Researcher: This site mixes exposed aromatic rings with amides and charged side chains, so a binder must cover greasy surface without leaving polar groups unpaired. The target is the UPF0122 protein GCW_01005 from Mycoplasmatota, possibly one domain of it, and the binder is a nanobody.

Target sequence: MIMKKQVISFEQWNLLNELFSYYHKLLSDKIKLYLEEFLINNLSYNEIATNYQISKYAVYDQIQKGIEQLKNYEQLLLLNQLSKQRLKLYEQISDPNLKQALLIIEQK

Starting nanobody: QLQLVESGGGLVQAGGSMRLSCAASGSITDYLMGWHRQAPGKQRELVAAIKNDNPRYDDSVKGRFTISRDNTKNTVYLQMNSLKVEDTAVYYCARLWTGSGRLDYWGQGTQVTVSS

Modelled complex:
Amino acid sequence: MIMKKQVISFEQWNLLNELFSYYHKLLSDKIKLYLEEFLINNLSYNEIATNYQISKYAVYDQIQKGIEQLKNYEQLLLLNQLSKQRLKLYEQISDPNLKQALLIIEQK
Amino acid sequence: QLQLVESGGGLVQAGGSMRLSCAASGSITDYLMGWHRQAPGKQRELVAAIKNDNPRYDDSVKGRFTISRDNTKNTVYLQMNSLKVEDTAVYYCARLWTGSGRLDYWGQGTQVTVSS
Repeated sequence: MIMKKQVISFEQWNLLNELFSYYHKLLSDKIKLYLEEFLINNLSYNEIATNYQISKYAVYDQIQKGIEQLKNYEQLLLLNQLSKQRLKLYEQISDPNLKQALLIIEQK
Repeated sequence: QLQLVESGGGLVQAGGSMRLSCAASGSITDYLMGWHRQAPGKQRELVAAIKNDNPRYDDSVKGRFTISRDNTKNTVYLQMNSLKVEDTAVYYCARLWTGSGRLDYWGQGTQVTVSS
């Protein structure tokens, strides 16, 4: 079995999945569909193109637009960055009940 | 709520192999599942992830570690080969994204110690 080539680095892929988790509802249906296949379902551009019977270039274009929108939303809203900062602070909390209550709030 | 329980850790000589298991209390079929590790004094890092039987790996473990899953048993595995002392860490299983919020579920971890 041939290993699937990675189009983006593992670090970049992980970051984009984090941004997608915050901002996917702000994306158009078409961009969300292709970006979900790429990030969440881990499909290649070729696999997506085959599944939707469109050109690889059209898939690439929509995915790049989606990535740019995710980055722009994070630049404006900072939801991912601020969550990471709060999680670091929570590590300093010695009261396990308070810590757990705060972690539950972060998951909503 | 989903619970994840890691097992299979222990002491192993450098160059050896070990297989970690992560038993989930519910379905993992449609989710992105991953293994993180945290070495003493370091930040927790994602080393492998899998969705729809498509794995991805950090460069530090690529070619040595294999992530897999058995959806009928709700279990994720990490096969670790050619182990190095640098692989010594607590290994955590996680469900990385839920789609309805940033709900990451974590296990308590399993210690892997690689001796020279």

How do they meet?

Modeller: Both the structures and the changes in binding are computed, and none has been checked by experiment. Numbering is sequential along each chain, with no antibody scheme. The binder's CDR2, helped by CDR1 and the framework, covers target Phe10, Trp13 and Ile40 through Asn42, while CDR3 meets target Phe20, Ser21, Tyr22 and His24. Each mutant is compared with the parent, the best design so far.

Researcher: What does p.Ala49Trp + p.Gly99Gln do?

Modeller: It is predicted to impair binding and is dropped. In the parent, CDR2 Ala49 rests against target Trp13, and the backbone of CDR3 Gly99 hydrogen-bonds to target His24. The mutant cannot be placed reliably. Tryptophan may crowd a space that fits alanine, but either mutation could be responsible.

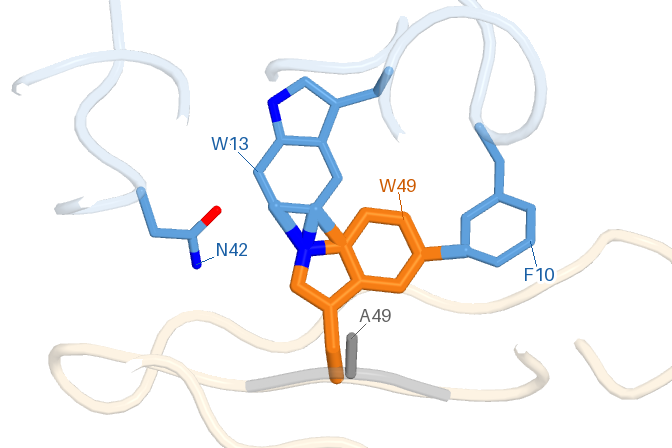
The p.Ala49Trp site with target Phe10, Trp13 and Asn42; close-ups show the old side chain gray, the new one orange and target residues blue. The close-ups each come from a single predicted structure, whose polar contacts are dashed; the description keeps to bonds found in a majority of the models.

Researcher: And p.Asp58Leu, in CDR2?

Modeller: This mutant is predicted to bind more tightly and becomes the parent. Aspartate lies against target Phe10; leucine keeps that contact and adds target Glu11. A hydrocarbon plausibly suits the ring better, and it removes a negative charge near the glutamate.

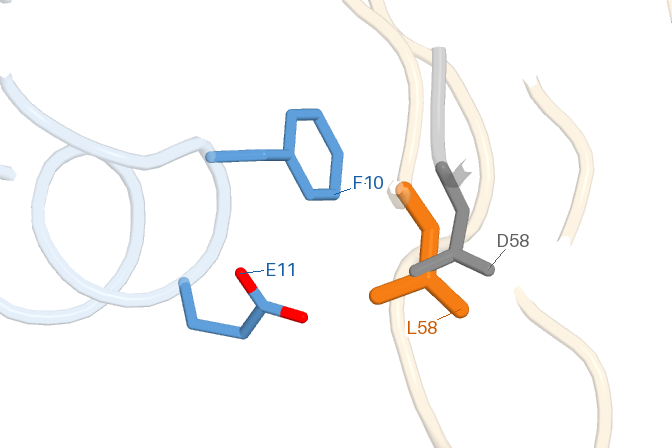
The p.Asp58Leu site with target Phe10 and Glu11.

Researcher: What about p.Ser100Glu, in CDR3?

Modeller: It is predicted to be neutral, so serine stays. Either side chain only grazes target His24, which suggests little role in recognition. Elsewhere, binder Gln43 gains contact with target Lys88, while binder Asn54 loses a hydrogen bond to the backbone of target Asn42.

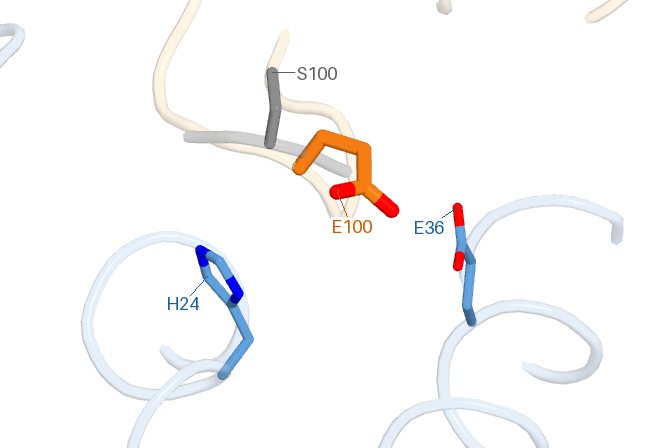
The p.Ser100Glu site with target His24 and Glu36.

Researcher: How does p.Gly101Tyr + p.Arg102Leu fare?

Modeller: It ranks far lower, and the parent stands. CDR3 Arg102 lies against target Ser21 and Tyr22 and hydrogen-bonds to both. Leucine cannot make those bonds and, in a shifted pose, meets target Leu87 and Glu106. Tyrosine brushes target Leu87 where glycine had no stable partner, and binder Trp97 loses target Ser21. Losing arginine's bonds probably contributes, though the tyrosine may also matter.

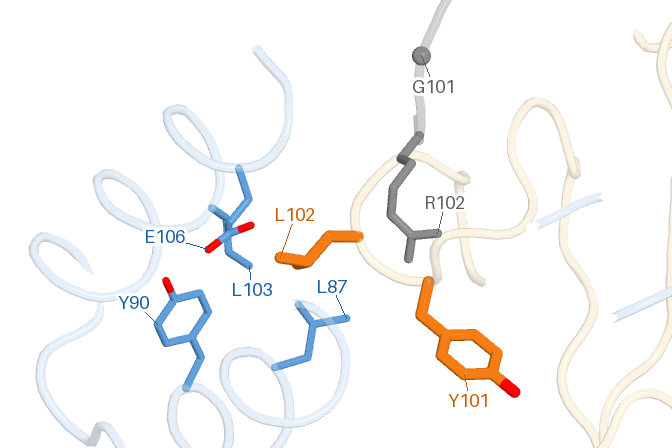
The p.Gly101Tyr + p.Arg102Leu sites, with the old binder overlaid on the new pose, beside target Leu87, Tyr90, Leu103 and Glu106.

Researcher: What happens with p.Tyr57Arg + p.Thr98Arg?

Modeller: The pair is predicted to be strongly deleterious and is discarded. CDR2 position 57 skims target Phe10 before and after, and CDR3 position 98 goes from no lasting contact to a slight one with target Gln107. Binder Arg102 loses its hydrogen bond to target Ser21. The added charges might disturb the loops, but these contacts do not fully explain so large a fall.

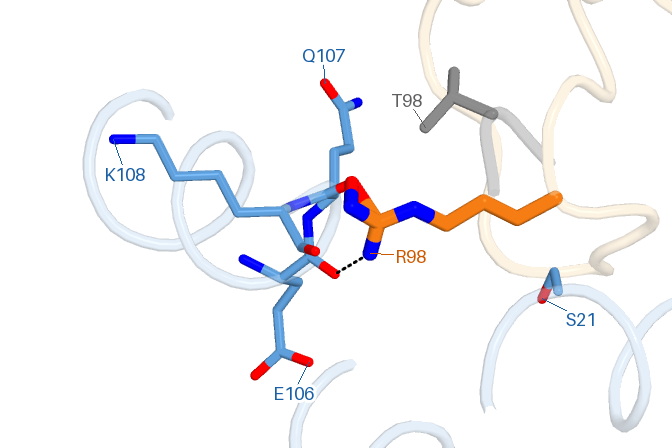
The p.Thr98Arg site, with the old binder overlaid on the new pose, beside target Ser21, Glu106, Gln107 and Lys108.

Researcher: And p.Asn54Phe + p.Gly99Leu?

Modeller: Together they are predicted to improve binding, and both are carried forward. In CDR2, Phe54 trades asparagine's hydrogen bonds with target Asn42 for packing against it. In CDR3, Gly99 only brushes the target in this parent, whereas Leu99 settles against target Phe20, His24 and Glu36. Binder Leu58 loses target Glu11. Burying more surface may explain the gain, but neither mutation can be credited alone.

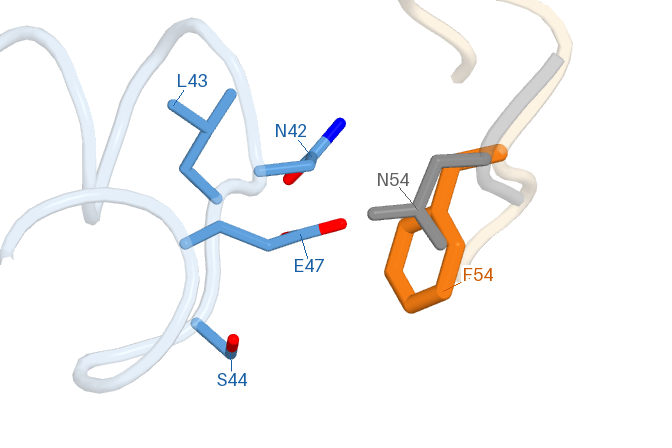
The p.Asn54Phe site with target Asn42, Leu43, Ser44 and Glu47.

Researcher: What does p.Arg56Leu do in CDR2?

Modeller: It is predicted to impair binding severely, so arginine stays. Arg56 lies against target Phe10 and Trp13 and hydrogen-bonds to target Asn42; with leucine, no dependable binding arrangement emerges. Hydrophobicity alone seems insufficient here, since arginine offers both a flat group suited to aromatic rings and hydrogen-bond donors at long reach.

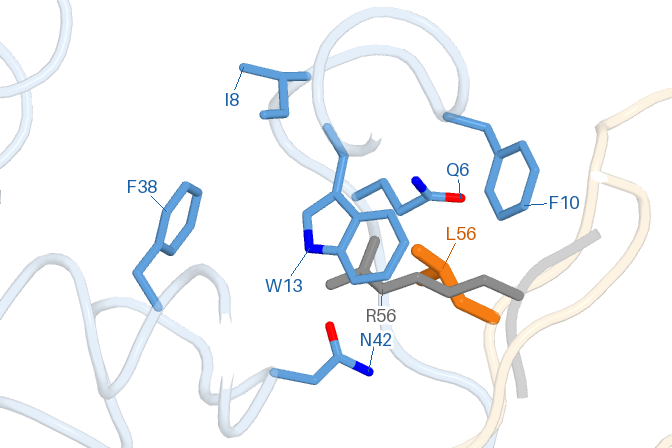
The p.Arg56Leu site with target Gln6, Ile8, Phe10, Trp13, Phe38 and Asn42.

Researcher: How about p.Tyr31Ser, in CDR1?

Modeller: It ranks about level with the parent and is not adopted. Neither residue has a steady target contact, which probably explains why removing a whole ring matters so little.

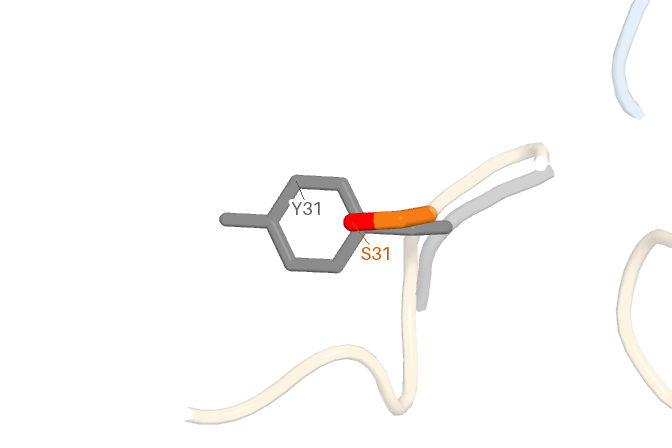
The p.Tyr31Ser site, with no target residue close enough to draw.

Researcher: And p.Asp104Asn, in CDR3?

Modeller: This mutant is predicted to bind more weakly and is set aside. Both residues hydrogen-bond through their backbone to target Gln107, so the contacts do not explain the loss. The negative charge might help organize the loop.

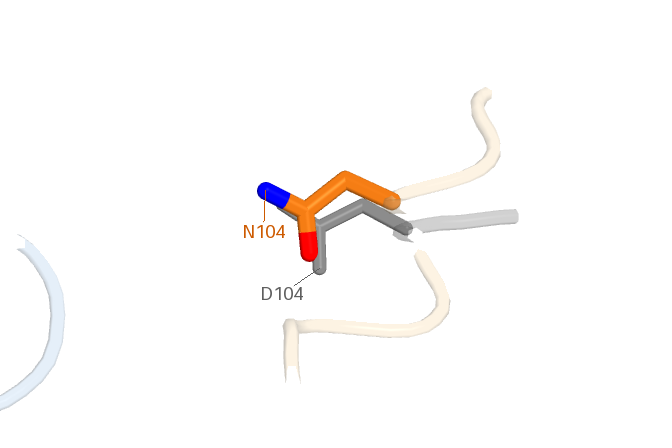
The p.Asp104Asn site, with no target residue close enough to draw.

Researcher: What comes of p.Arg56Glu?

Modeller: It ranks far lower, leaving the parent unchanged. Arginine's contacts with target Phe10, Trp13 and Asn42 give way to a complex too uncertain to interpret. Glutamate is shorter, oppositely charged and normally no hydrogen-bond donor. Taken with the leucine result, this suggests that the position needs arginine's combination of properties.

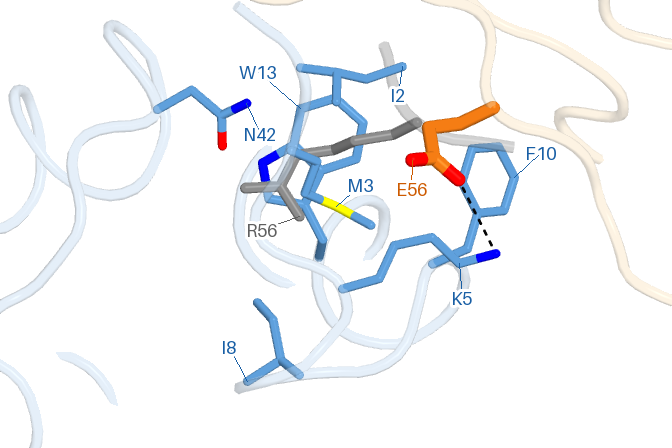
The p.Arg56Glu site with target Ile2, Met3, Lys5, Ile8, Phe10, Trp13 and Asn42.

Researcher: What about p.Lys51Leu, in CDR2?

Modeller: The mutation is predicted to be strongly deleterious and is not kept. Lys51 hydrogen-bonds to target Asn41 and, through its backbone, to target Asn42. The leucine mutant has no trustworthy placement. Lysine's length and amino group probably suit this amide-rich edge in a way that a branched hydrocarbon cannot.

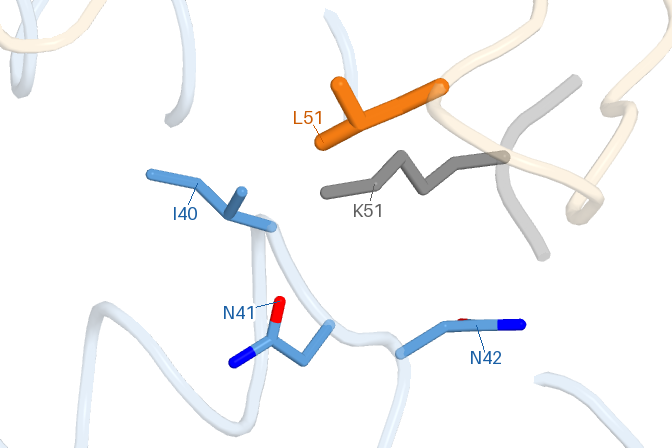
The p.Lys51Leu site with target Ile40, Asn41 and Asn42.

Researcher: How does p.Leu103Glu fare in the binder's CDR3?

Modeller: It is predicted to impair binding, so leucine remains. Leucine rests against target Gln107, which glutamate hardly reaches. A carboxylate may prefer water to partial burial there.

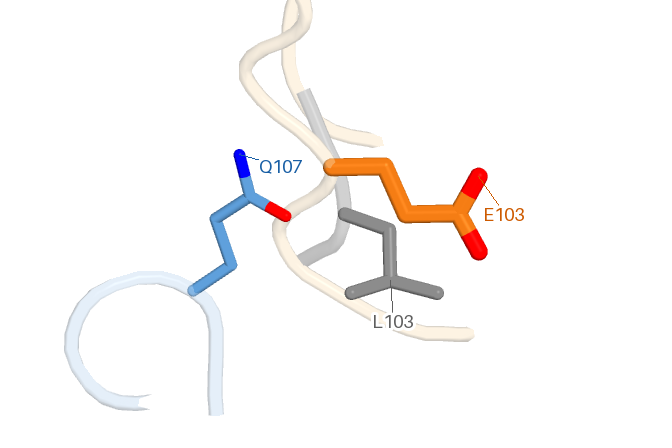
The p.Leu103Glu site with target Gln107.

Researcher: And p.Lys51Ser + p.Phe54Leu?

Modeller: This mutant is predicted to bind much more weakly and is dropped. Ser51 replaces lysine's bonds to target Asn41 and Asn42 with one to the backbone of target Ile40. Leu54 still lies against target Asn42, and binder Trp97 gains a hydrogen bond to target Asn17. The new bonds apparently do not compensate. Losing lysine is a plausible cause, given p.Lys51Leu, but the two mutations are not separated here.

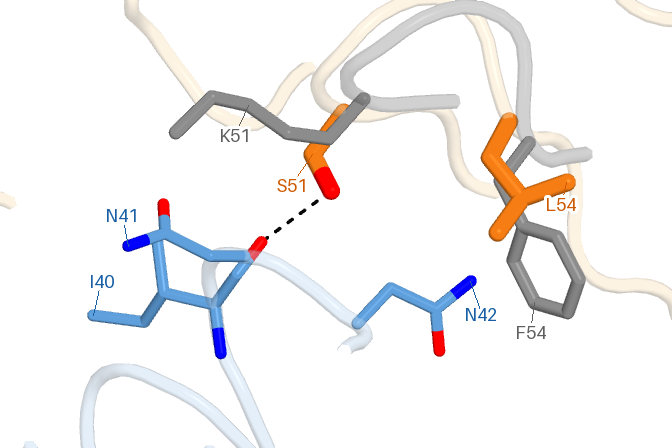
The p.Lys51Ser + p.Phe54Leu sites with target Ile40, Asn41 and Asn42.

Researcher: What does p.Tyr57Thr do?

Modeller: It is predicted to be neutral, and tyrosine stays. Both residues make only glancing contact with target Phe10, so this CDR2 ring appears dispensable. That does not establish whether arginine alone would be tolerated here.

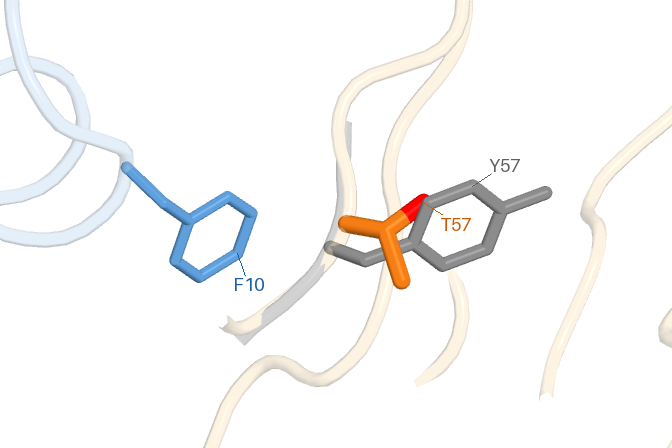
The p.Tyr57Thr site with target Phe10.

Researcher: What about p.Asn52Ser, in CDR2?

Modeller: Its rank is essentially unchanged, so the parent is retained. Asparagine hydrogen-bonds to the backbone of target Asn41, while serine has no lasting contact. That bond seems to add little, perhaps because water can replace it.

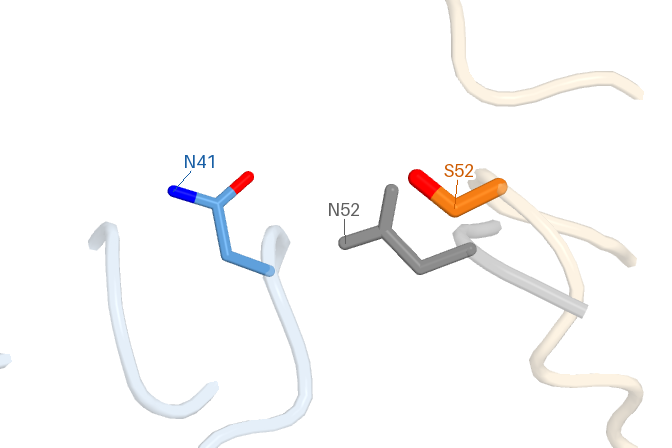
The p.Asn52Ser site with target Asn41.

Researcher: And p.Arg102Ile?

Modeller: It ranks lower and is not carried forward. Arginine's packing and hydrogen bonds with target Ser21 and Tyr22 disappear, and isoleucine merely grazes target Lys108. Binder Pro55 and Tyr105 gain contacts with target Met3 and Gln107 respectively, apparently without making up the loss. The target's hydroxyl groups seem to favor a long, polar partner.

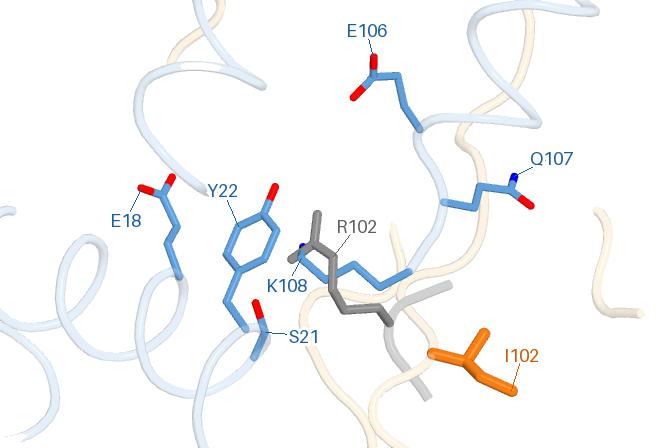
The p.Arg102Ile site with target Glu18, Ser21, Tyr22, Glu106, Gln107 and Lys108.

Researcher: What happens with p.Lys51Gly + p.Trp97Gln?

Modeller: The pair is predicted to impair binding greatly, and the parent stands. Lys51 bonds to target Asn41 and Asn42, and CDR3 Trp97 covers target Phe20, Ser21, His24 and Ile40. With both replaced, the binder's position is unresolved. Removing a polar anchor and an aromatic surface could loosen both loops, though each mutation's share is unknown.

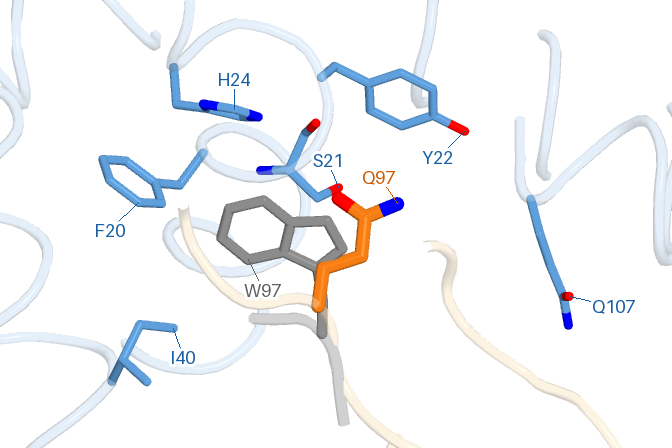
The p.Trp97Gln site with target Phe20, Ser21, Tyr22, His24, Ile40 and Gln107.

Researcher: How does p.Trp97Phe fare?

Modeller: It is predicted to be beneficial and joins the parent. Where tryptophan covers target Phe20, Ser21, His24 and Ile40, phenylalanine lies against target Trp13, Asn17 and Glu18. The smaller ring may fit this neighboring stretch of helix better, while gaining target Trp13 as an aromatic partner.

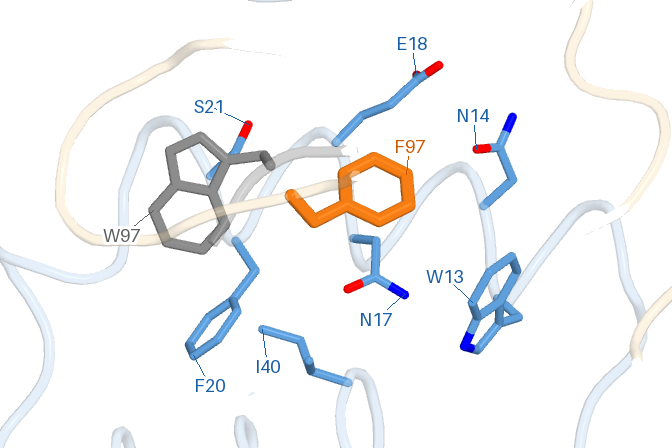
The p.Trp97Phe site with target Trp13, Asn14, Asn17, Glu18, Phe20, Ser21 and Ile40.

Researcher: Which design is best overall?

Modeller: The one carrying p.Asn54Phe + p.Asp58Leu + p.Trp97Phe + p.Gly99Leu. It ranks far higher than the start, with moderate confidence in its predicted interface.

Final nanobody: QLQLVESGGGLVQAGGSMRLSCAASGSITDYLMGWHRQAPGKQRELVAAIKNDFPRYLDSVKGRFTISRDNTKNTVYLQMNSLKVEDTAVYYCARLFTLSGRLDYWGQGTQVTVSS

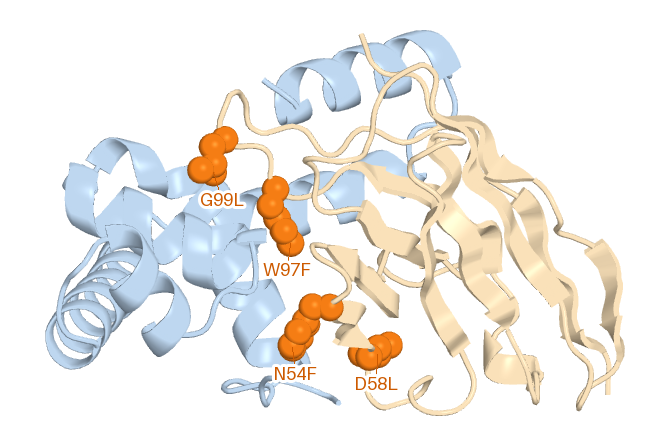
The final complex, with the target pale blue, the binder pale orange and side chains that differ from the start as orange spheres.

Researcher: What does this target want from a binder?

Modeller: The predictions favor hydrophobic packing around a few long, polar anchors. Those anchors are binder Lys51 at target Asn41 and Asn42, binder Arg56 at target Phe10, Trp13 and Asn42, and binder Arg102, which in the final model bonds to target Tyr22 and Ser83.

For packing, they favor binder Leu58 against target Phe10, binder Phe97 against target Trp13, and binder Leu103 against target Gln107. Binder Phe54, at target Lys4, Gln6 and Asn42, and binder Leu99, at target Phe20, His24, Glu36 and Ile40, are supported only as a pair. Binder positions 31, 52, 57 and 100 each tolerate a substitution without predicted gain.

The predictions argue against making the binder's anchors aliphatic, reversing the charge at 56, putting glutamate at 103 or replacing Asp104 with asparagine. Tryptophan at 49, tyrosine at 101 and extra arginines at 57 and 98 also deserve caution, although that evidence comes only from double mutants.